Target, large ribosomal subunit protein bL21 from the Parcubacteria group: MPIAVIKTGGKQYVVTAGKNLQIEKIEGNVGDKVVFETMLISDEKGENVEIGKPVLDNRVEGKIIKQARDRKIDIIKFKSKVRYKRINGHRQHHTQVEITKI

Starting design, a 76-residue minibinder: DLKFYAYFFVKFLRRERGDLYNLFGGRHDELFAAFDAAEPGGVPDETVADMIRALENDPELRRLFIRFLMEHYINQ

Folding the sequences together gives this model.
């Protein structure tokens, strides 16, 4: 079972095939194929490791399975009949992908 | 670059196997101090390049790095 390190949205992720992954938003529709900048590929034992300098070709493929926003619901409560406070602010747009090929 | 995982791997090596890998040019205390002083994304590019060069030249270090990634990021 191979593993890889990919880079997308300024962040790096360790992945393996079949893994669902939440990443920084990328454009596309559910079902679309995406290919990721790949920094390392290896078997799970580390006997055959390819390290990018700084990157390998775009070898890791995924499929968009969801386009969503993080859900940070403001919770308002306290003082029985007074709701106050709420946490604002965070509107993080995320894409879920399934890694389909390494 | 692998800055994020290099940072956590070096921290792992220092804690668990710091005596096994004199792979960074002989002055590992300076290297570890640089990693200790940095945030995960703040590791200098030169330090990451030294780690990558060590991984390219040492099969046992490569196996250990991959095992580290598996244990901490896949097999959770």
């Amino acid at each position: 079972m191979p593993i890889a390190v990919i880079k997308t949205g300024g962040k790096q992720y360790v992945v393996t095939a079949g893994k669902n992954l939440q990443i920084e938003k990328i454009e596309g529709n559910v079902g679309d194929k995406v290919v990721f900048e790949t920094m390392l590929i290896s078997d799970e034992k580390g006997e055959n490791v390819e390290i990018g300098k700084p990157v390998l070709d775009n070898r890791v493929e995924g499929k968009i399975i969801k386009q969503a926003r993080d859900r940070k619901i403001d919770i308002i409560k306290f003082k029985s009949k007074v709701r106050y406070k709420r946490i604002n602010g965070h509107r993080q747009h995320h894409t879920q992908v399934e890694i389909t090929k390494i | 670059d692998l800055k994020f995982y290099a940072y956590f791997f070096v921290k792992f090596l220092r804690r668990e196997r710091g005596d096994l890998y004199n792979l960074f040019g002989g002055r590992h205390d300076e290297l570890f101090a640089a990693f200790d002083a940095a945030e995960p994304g703040g590791v200098p590019d030169e330090t990451v390049a030294d780690m990558i060069r060590a991984l390219e030249n040492d099969p046992e270090l490569r196996r250990l790095f991959i095992r580290f990634l598996m244990e901490h990021y896949i097999n959770q």

The site lies mostly on target strands, where Ile3, Val5, Val14, Leu40, Val49 and Ile51 offer a nonpolar surface alongside polar Gln12, Ser42, Glu44 and Lys53. The binder meets it with its N-terminal loop and helices 1, 4 and 5. Every structure and outcome here is computed, and none comes from measurement. Each candidate is compared with the reference, the best design so far.

## Candidate 1

R63E+I66T+Y73H ranks far lower than the starting design, with no reliable pose. In the reference, binder Arg63 touches target Gly46, Tyr73 meets target Val14, and Ile66 nestles among target Ile3, Leu40 and Val49. More polar replacements may suit these surfaces poorly, but their effects cannot be separated.

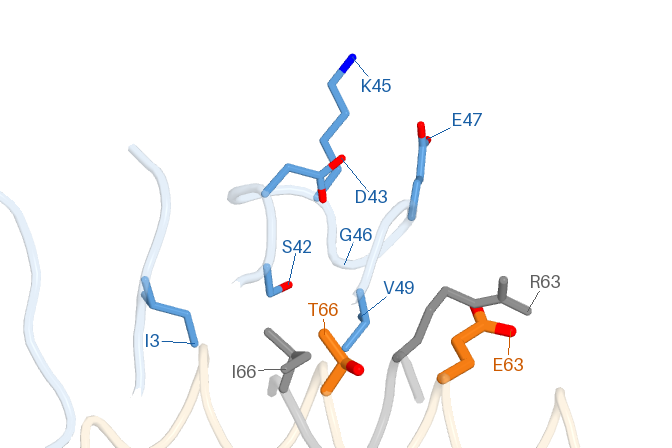
I66T and R63E (old side chains gray, new orange) with target residues in blue, including Ile3, Ser42, Gly46 and Val49. Dashes in these pictures mark polar contacts in a single prediction; the discussion ignores those that don't recur across predictions.

## Candidate 2

L2I is disfavored by the calculation. Binder Leu2 rests against target Val5, Met39 and Leu40, whereas the isoleucine variant cannot be placed confidently. Both residues are nonpolar, so branching nearer the backbone may spoil the fit.

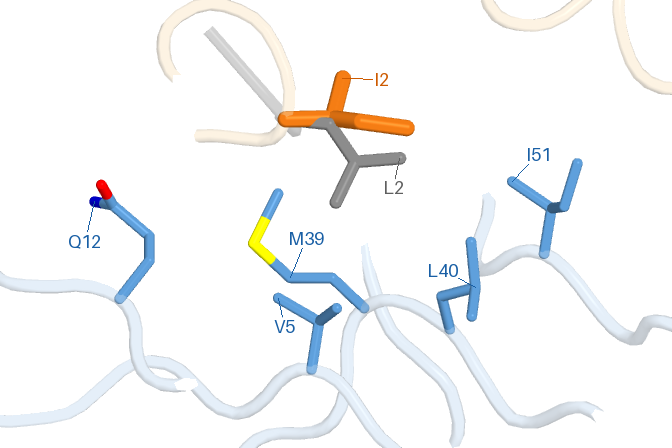
L2I with target Val5, Met39 and Leu40.

## Candidate 3

F65E ranks far worse. Binder Phe65, in helix 5, contacts target Leu40, and glutamate leaves the docking uncertain. Burying a charge in nonpolar surroundings is a likely cost.

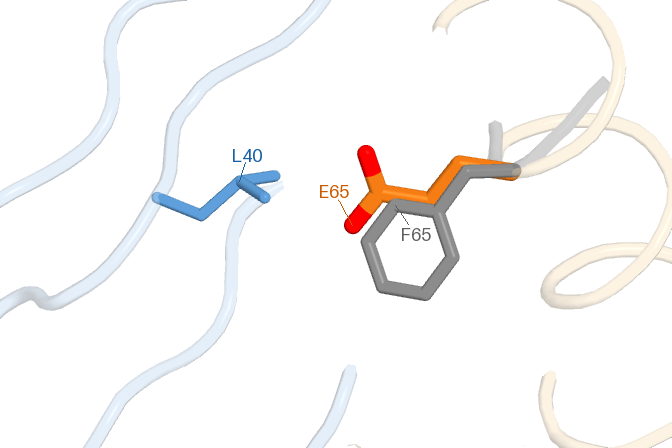
F65E with target Leu40.

## Candidate 4

D1G ranks higher and becomes the reference. Either residue at the binder's N-terminus makes a backbone hydrogen bond to target Gln12, so that bond needs no side chain. Binder Phe65 loses its packing against target Leu40. These contacts do not explain the gain.

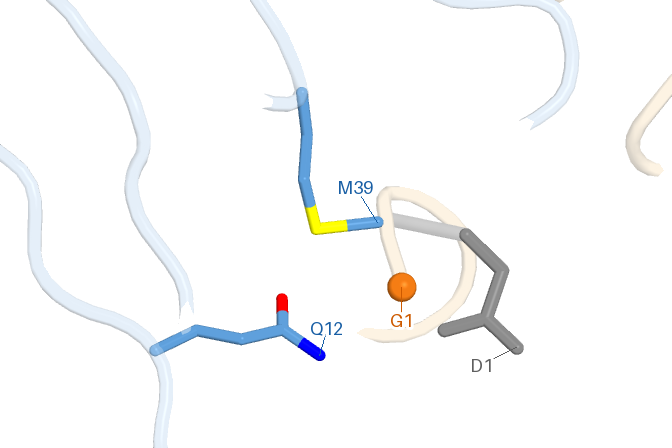
D1G with target Gln12 and Met39.

## Candidate 5

G1S+L69Y+I74F is strongly disfavored and yields no dependable pose. In the reference, binder Leu69 covers target Ile3 and Val14, while Ile74 lies along target Val14 to Thr16. Aromatic rings may crowd this face of helix 5, although the serine could also contribute.

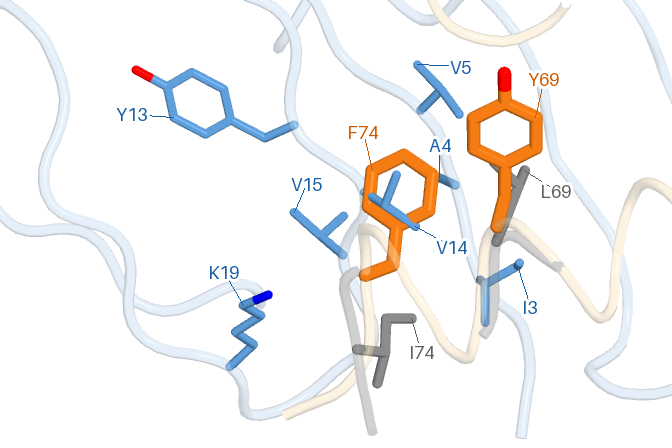
I74F and L69Y, overlaid on the reference pose, with target Ile3, Val14 and Val15.

## Candidate 6

I66Y is predicted to be very harmful. Binder Ile66 sits among target Ile3, Leu40, Ser42, Glu44, Gly46 and Val49, and with tyrosine no clear pose emerges. The pocket is probably too tight for the ring.

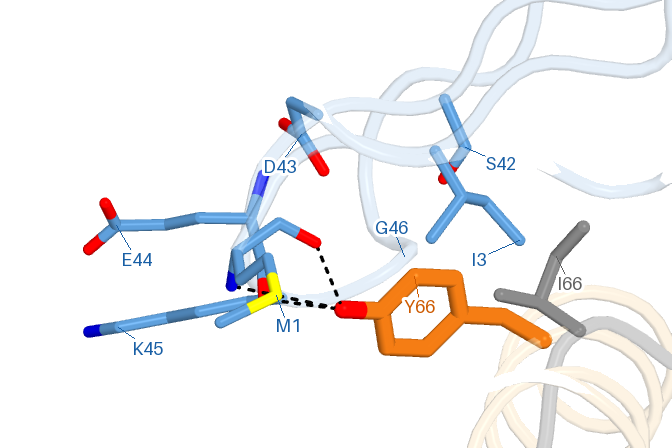
I66Y with target Ile3, Ser42, Glu44 and Gly46.

## Candidate 7

G1S+R63M+L69Y ranks far lower, and its placement is uncertain. It alters the binder residues facing target Gln12, Gly46 and the Ile3/Val14 pair, respectively. Crowding by Tyr69 would fit candidate 5 too, but both also carry Ser1, so neither mutation is isolated.

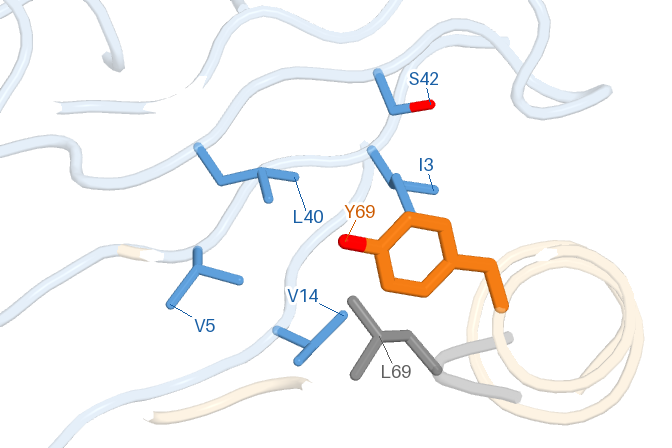
L69Y with target Ile3, Val5, Val14 and Leu40.

## Candidate 8

Y5F ranks worse. The ring in binder helix 1 still lies against target Val5 and Val14 and adds packing with target Gln12 and Tyr13, but the hydrogen bond to the Gln12 backbone disappears. The hydroxyl seems worth more than the extra packing.

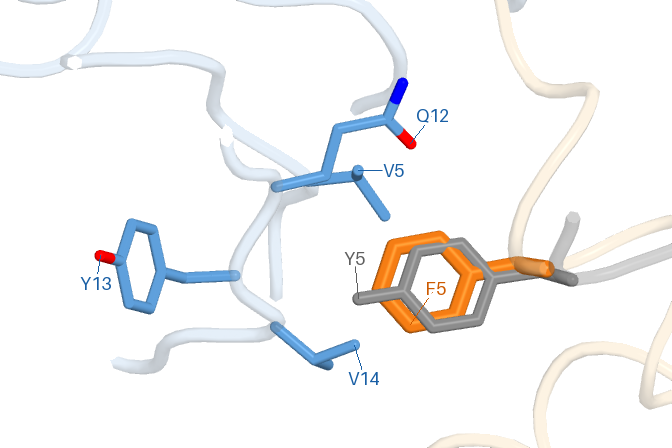
Y5F with target Val5, Gln12, Tyr13 and Val14.

## Candidate 9

The calculation strongly disfavors L55N. Binder Leu55, in helix 4, leans on target Ile51, whereas asparagine makes no lasting contact. The salt bridge from binder Glu56 to target Lys53 also goes, suggesting that leucine holds this helix against the target.

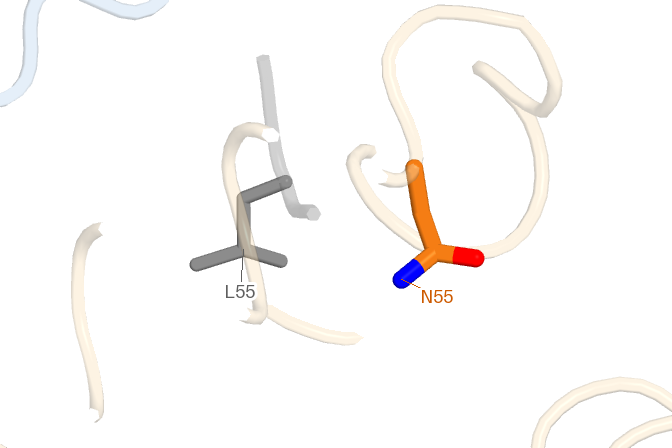
L55N, with the reference binder overlaid on the new pose and no target residue near enough to draw.

## Candidate 10

A6Y is predicted to be helpful and joins D1G in the reference. Binder Ala6 has no consistent target contact, while tyrosine just grazes target Ile51, and binder Leu2 picks up packing against target Met39. The larger residue may steady the N-terminal region, though its direct contact is marginal.

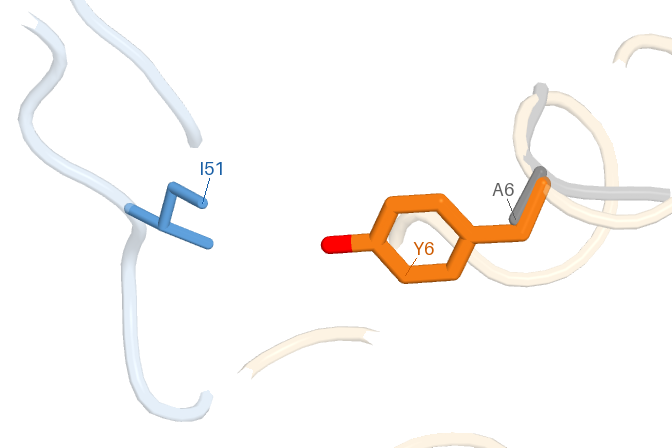
A6Y with target Ile51.

## Candidate 11

L2V ranks lower. Valine gives up leucine's contacts with target Val5, Met39 and Leu40, and binder Ile66 also parts from Leu40. Valine is probably too short, and it shares the early branching of isoleucine.

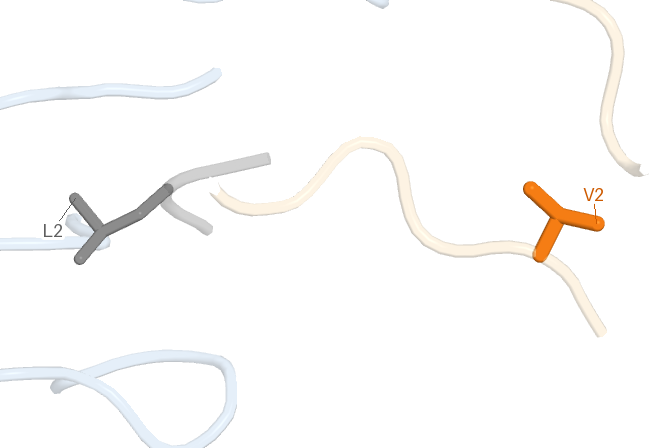
L2V, with the reference binder overlaid on the new pose and no target residue within drawing range.

## Candidate 12

Y5R ranks far worse. Arginine keeps the hydrogen bond to the target Gln12 backbone and adds another to that residue, but loses tyrosine's packing, including that against target Val5 and Val14. The milder loss with phenylalanine suggests that the ring matters more than the hydrogen bond.

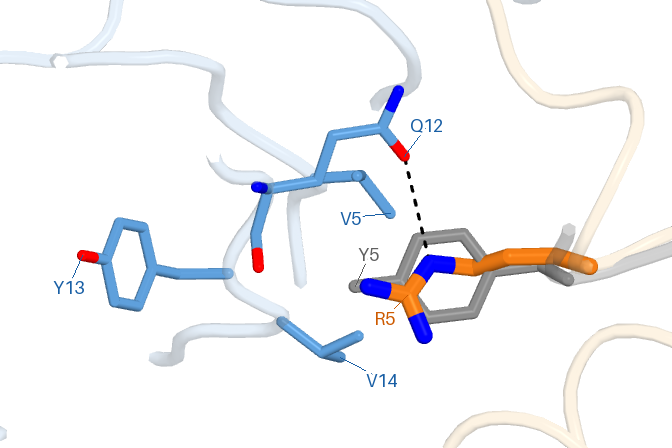
Y5R with target Val5, Gln12 and Val14.

## Candidate 13

R62N is strongly disfavored. Asparagine, in helix 5, touches target Val49 as arginine does. Binder Leu2 and Ile52 lose target Met39 and Lys53, respectively, while binder Leu69 and Ile74 gain target Ile3 and Thr16. This mixed exchange leaves the large drop unexplained.

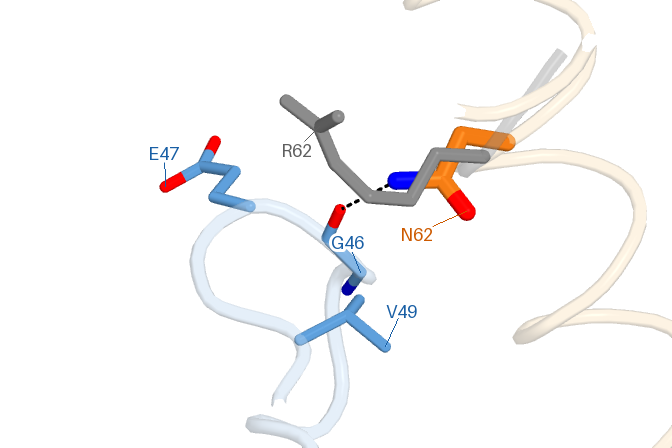
R62N with target Gly46, Glu47 and Val49.

## Candidate 14

L55H+E56V+F65L ranks much lower, without a trustworthy pose. It replaces the binder's leucine against target Ile51, removes the charge paired with target Lys53, and shrinks a residue that only brushes target Leu40. Position 55 is a plausible cause given L55N, but any of the three could contribute.

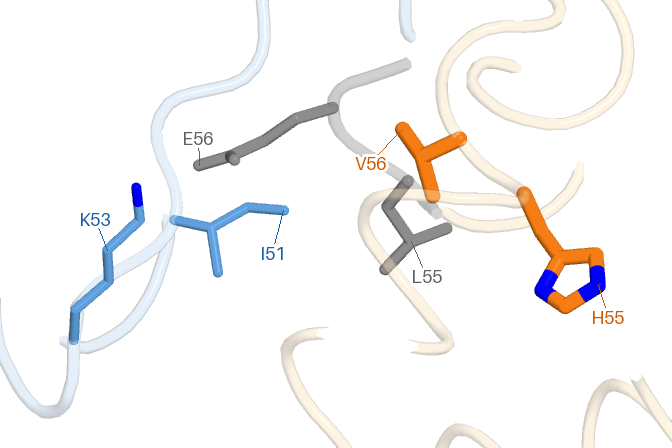
E56V and L55H, overlaid on the reference pose, with target Ile51 and Lys53.

## Candidate 15

D29P+R62A+L64A is favored by the calculation, and all three mutations enter the reference. Binder positions 29 and 64 have no regular target contact before or after. Ala62 only skims target Gly46 and Val49, where arginine rests on Val49, and binder Leu69 and Ile74 gain target Ile3 and Thr16. The same gains accompany R62N, so they cannot alone explain the result, and no single mutation can be credited.

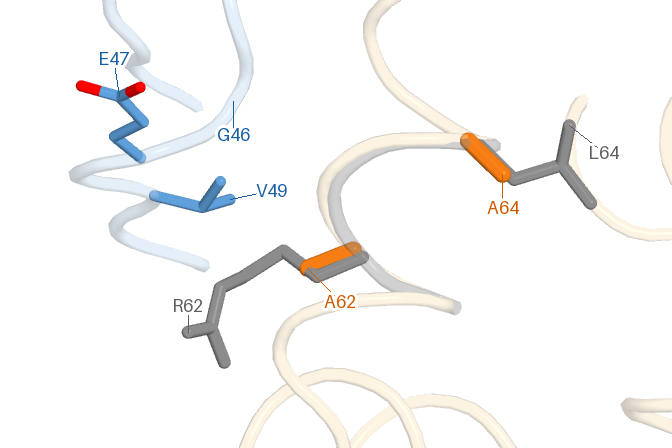
R62A and L64A with target Gly46, Glu47 and Val49.

## Candidate 16

G1D+Y5F+I74L is predicted to be harmless, ranking about level, and the reference stays. Binder Asp1 keeps its backbone hydrogen bond to target Gln12, while Phe5 loses tyrosine's. Binder Leu74 retains target Val14 to Thr16 and adds a backbone hydrogen bond to target Lys19. This may offset the other two mutations, since Asp1 and Phe5 each rank lower in single comparisons.

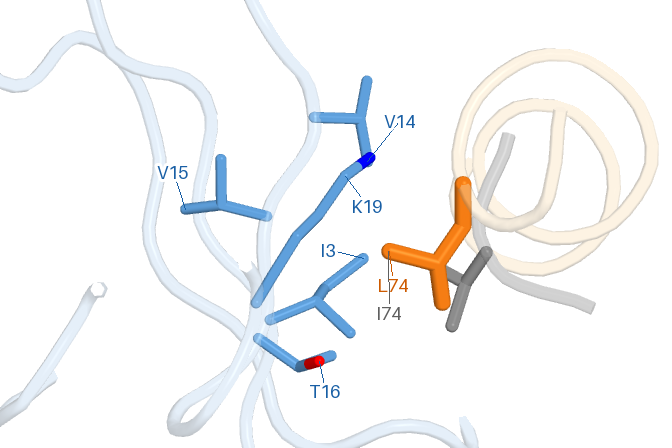
I74L with target Val14, Val15, Thr16 and Lys19.

## Candidate 17

L55Q+I66E+M70Y ranks far worse and cannot be docked with confidence. In the reference, binder Leu55 meets target Ile51, Ile66 fills its pocket, and Met70 contacts target Ile3 and Glu44. A glutamate among nonpolar residues and near target Glu44 is probably costly, though it is not tested alone.

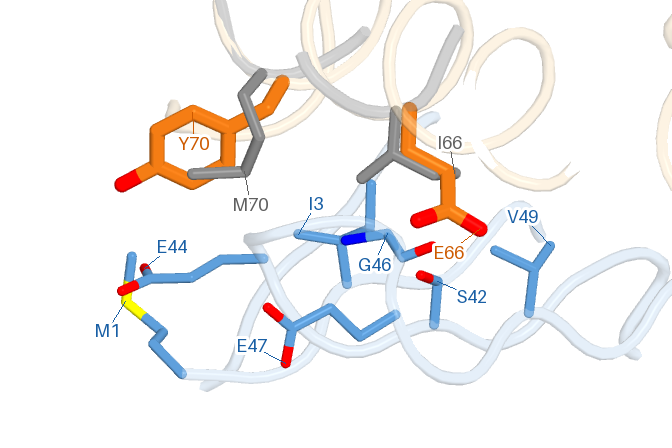
I66E and M70Y, overlaid on the reference pose, with target Ile3, Ser42, Glu44 and Val49.

## Candidate 18

L2P is predicted to be harmful. Proline keeps the contact with target Met39 but loses target Val5 and Leu40, presumably because its compact ring lacks leucine's reach.

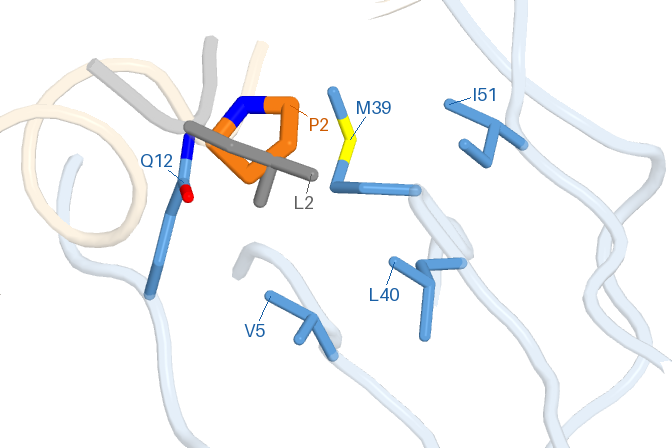
L2P with target Val5, Met39 and Leu40.

## Final design and site preferences

The best design is candidate 15, which carries D1G+A6Y+D29P+R62A+L64A and ranks far higher than the start: GLKFYYYFFVKFLRRERGDLYNLFGGRHPELFAAFDAAEPGGVPDETVADMIRALENDPELARAFIRFLMEHYINQ

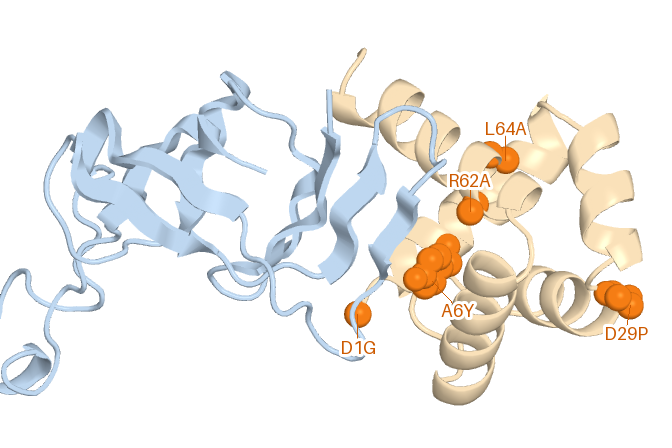
The final complex, with the target pale blue, the binder pale orange and side chains that differ from the start as orange spheres.

The predictions favor closely fitted nonpolar side chains over the target's strands. Binder position 2 prefers leucine, reaching target Val5, Met39 and Leu40, to isoleucine, valine or proline. Position 5 prefers tyrosine, which covers target Val5 and Val14 while bonding to the Gln12 backbone. Binder Leu55 suits target Ile51, beside the salt bridge from binder Glu56 to target Lys53, and binder Ile66 suits the pocket lined by target Ile3, Leu40 and Val49. Binder Leu69, Met70, Tyr73 and Ile74 extend the cover around target Ile3 and Val14, although none is varied alone.

At the binder's margins, the calculation favors Gly1 and Tyr6, and Ala62 in combination with Pro29 and Ala64. It argues against asparagine at 55 or 62, arginine at 5, glutamate at 65 and tyrosine at 66, and, less certainly, against new aromatic bulk at 69, 70 and 74.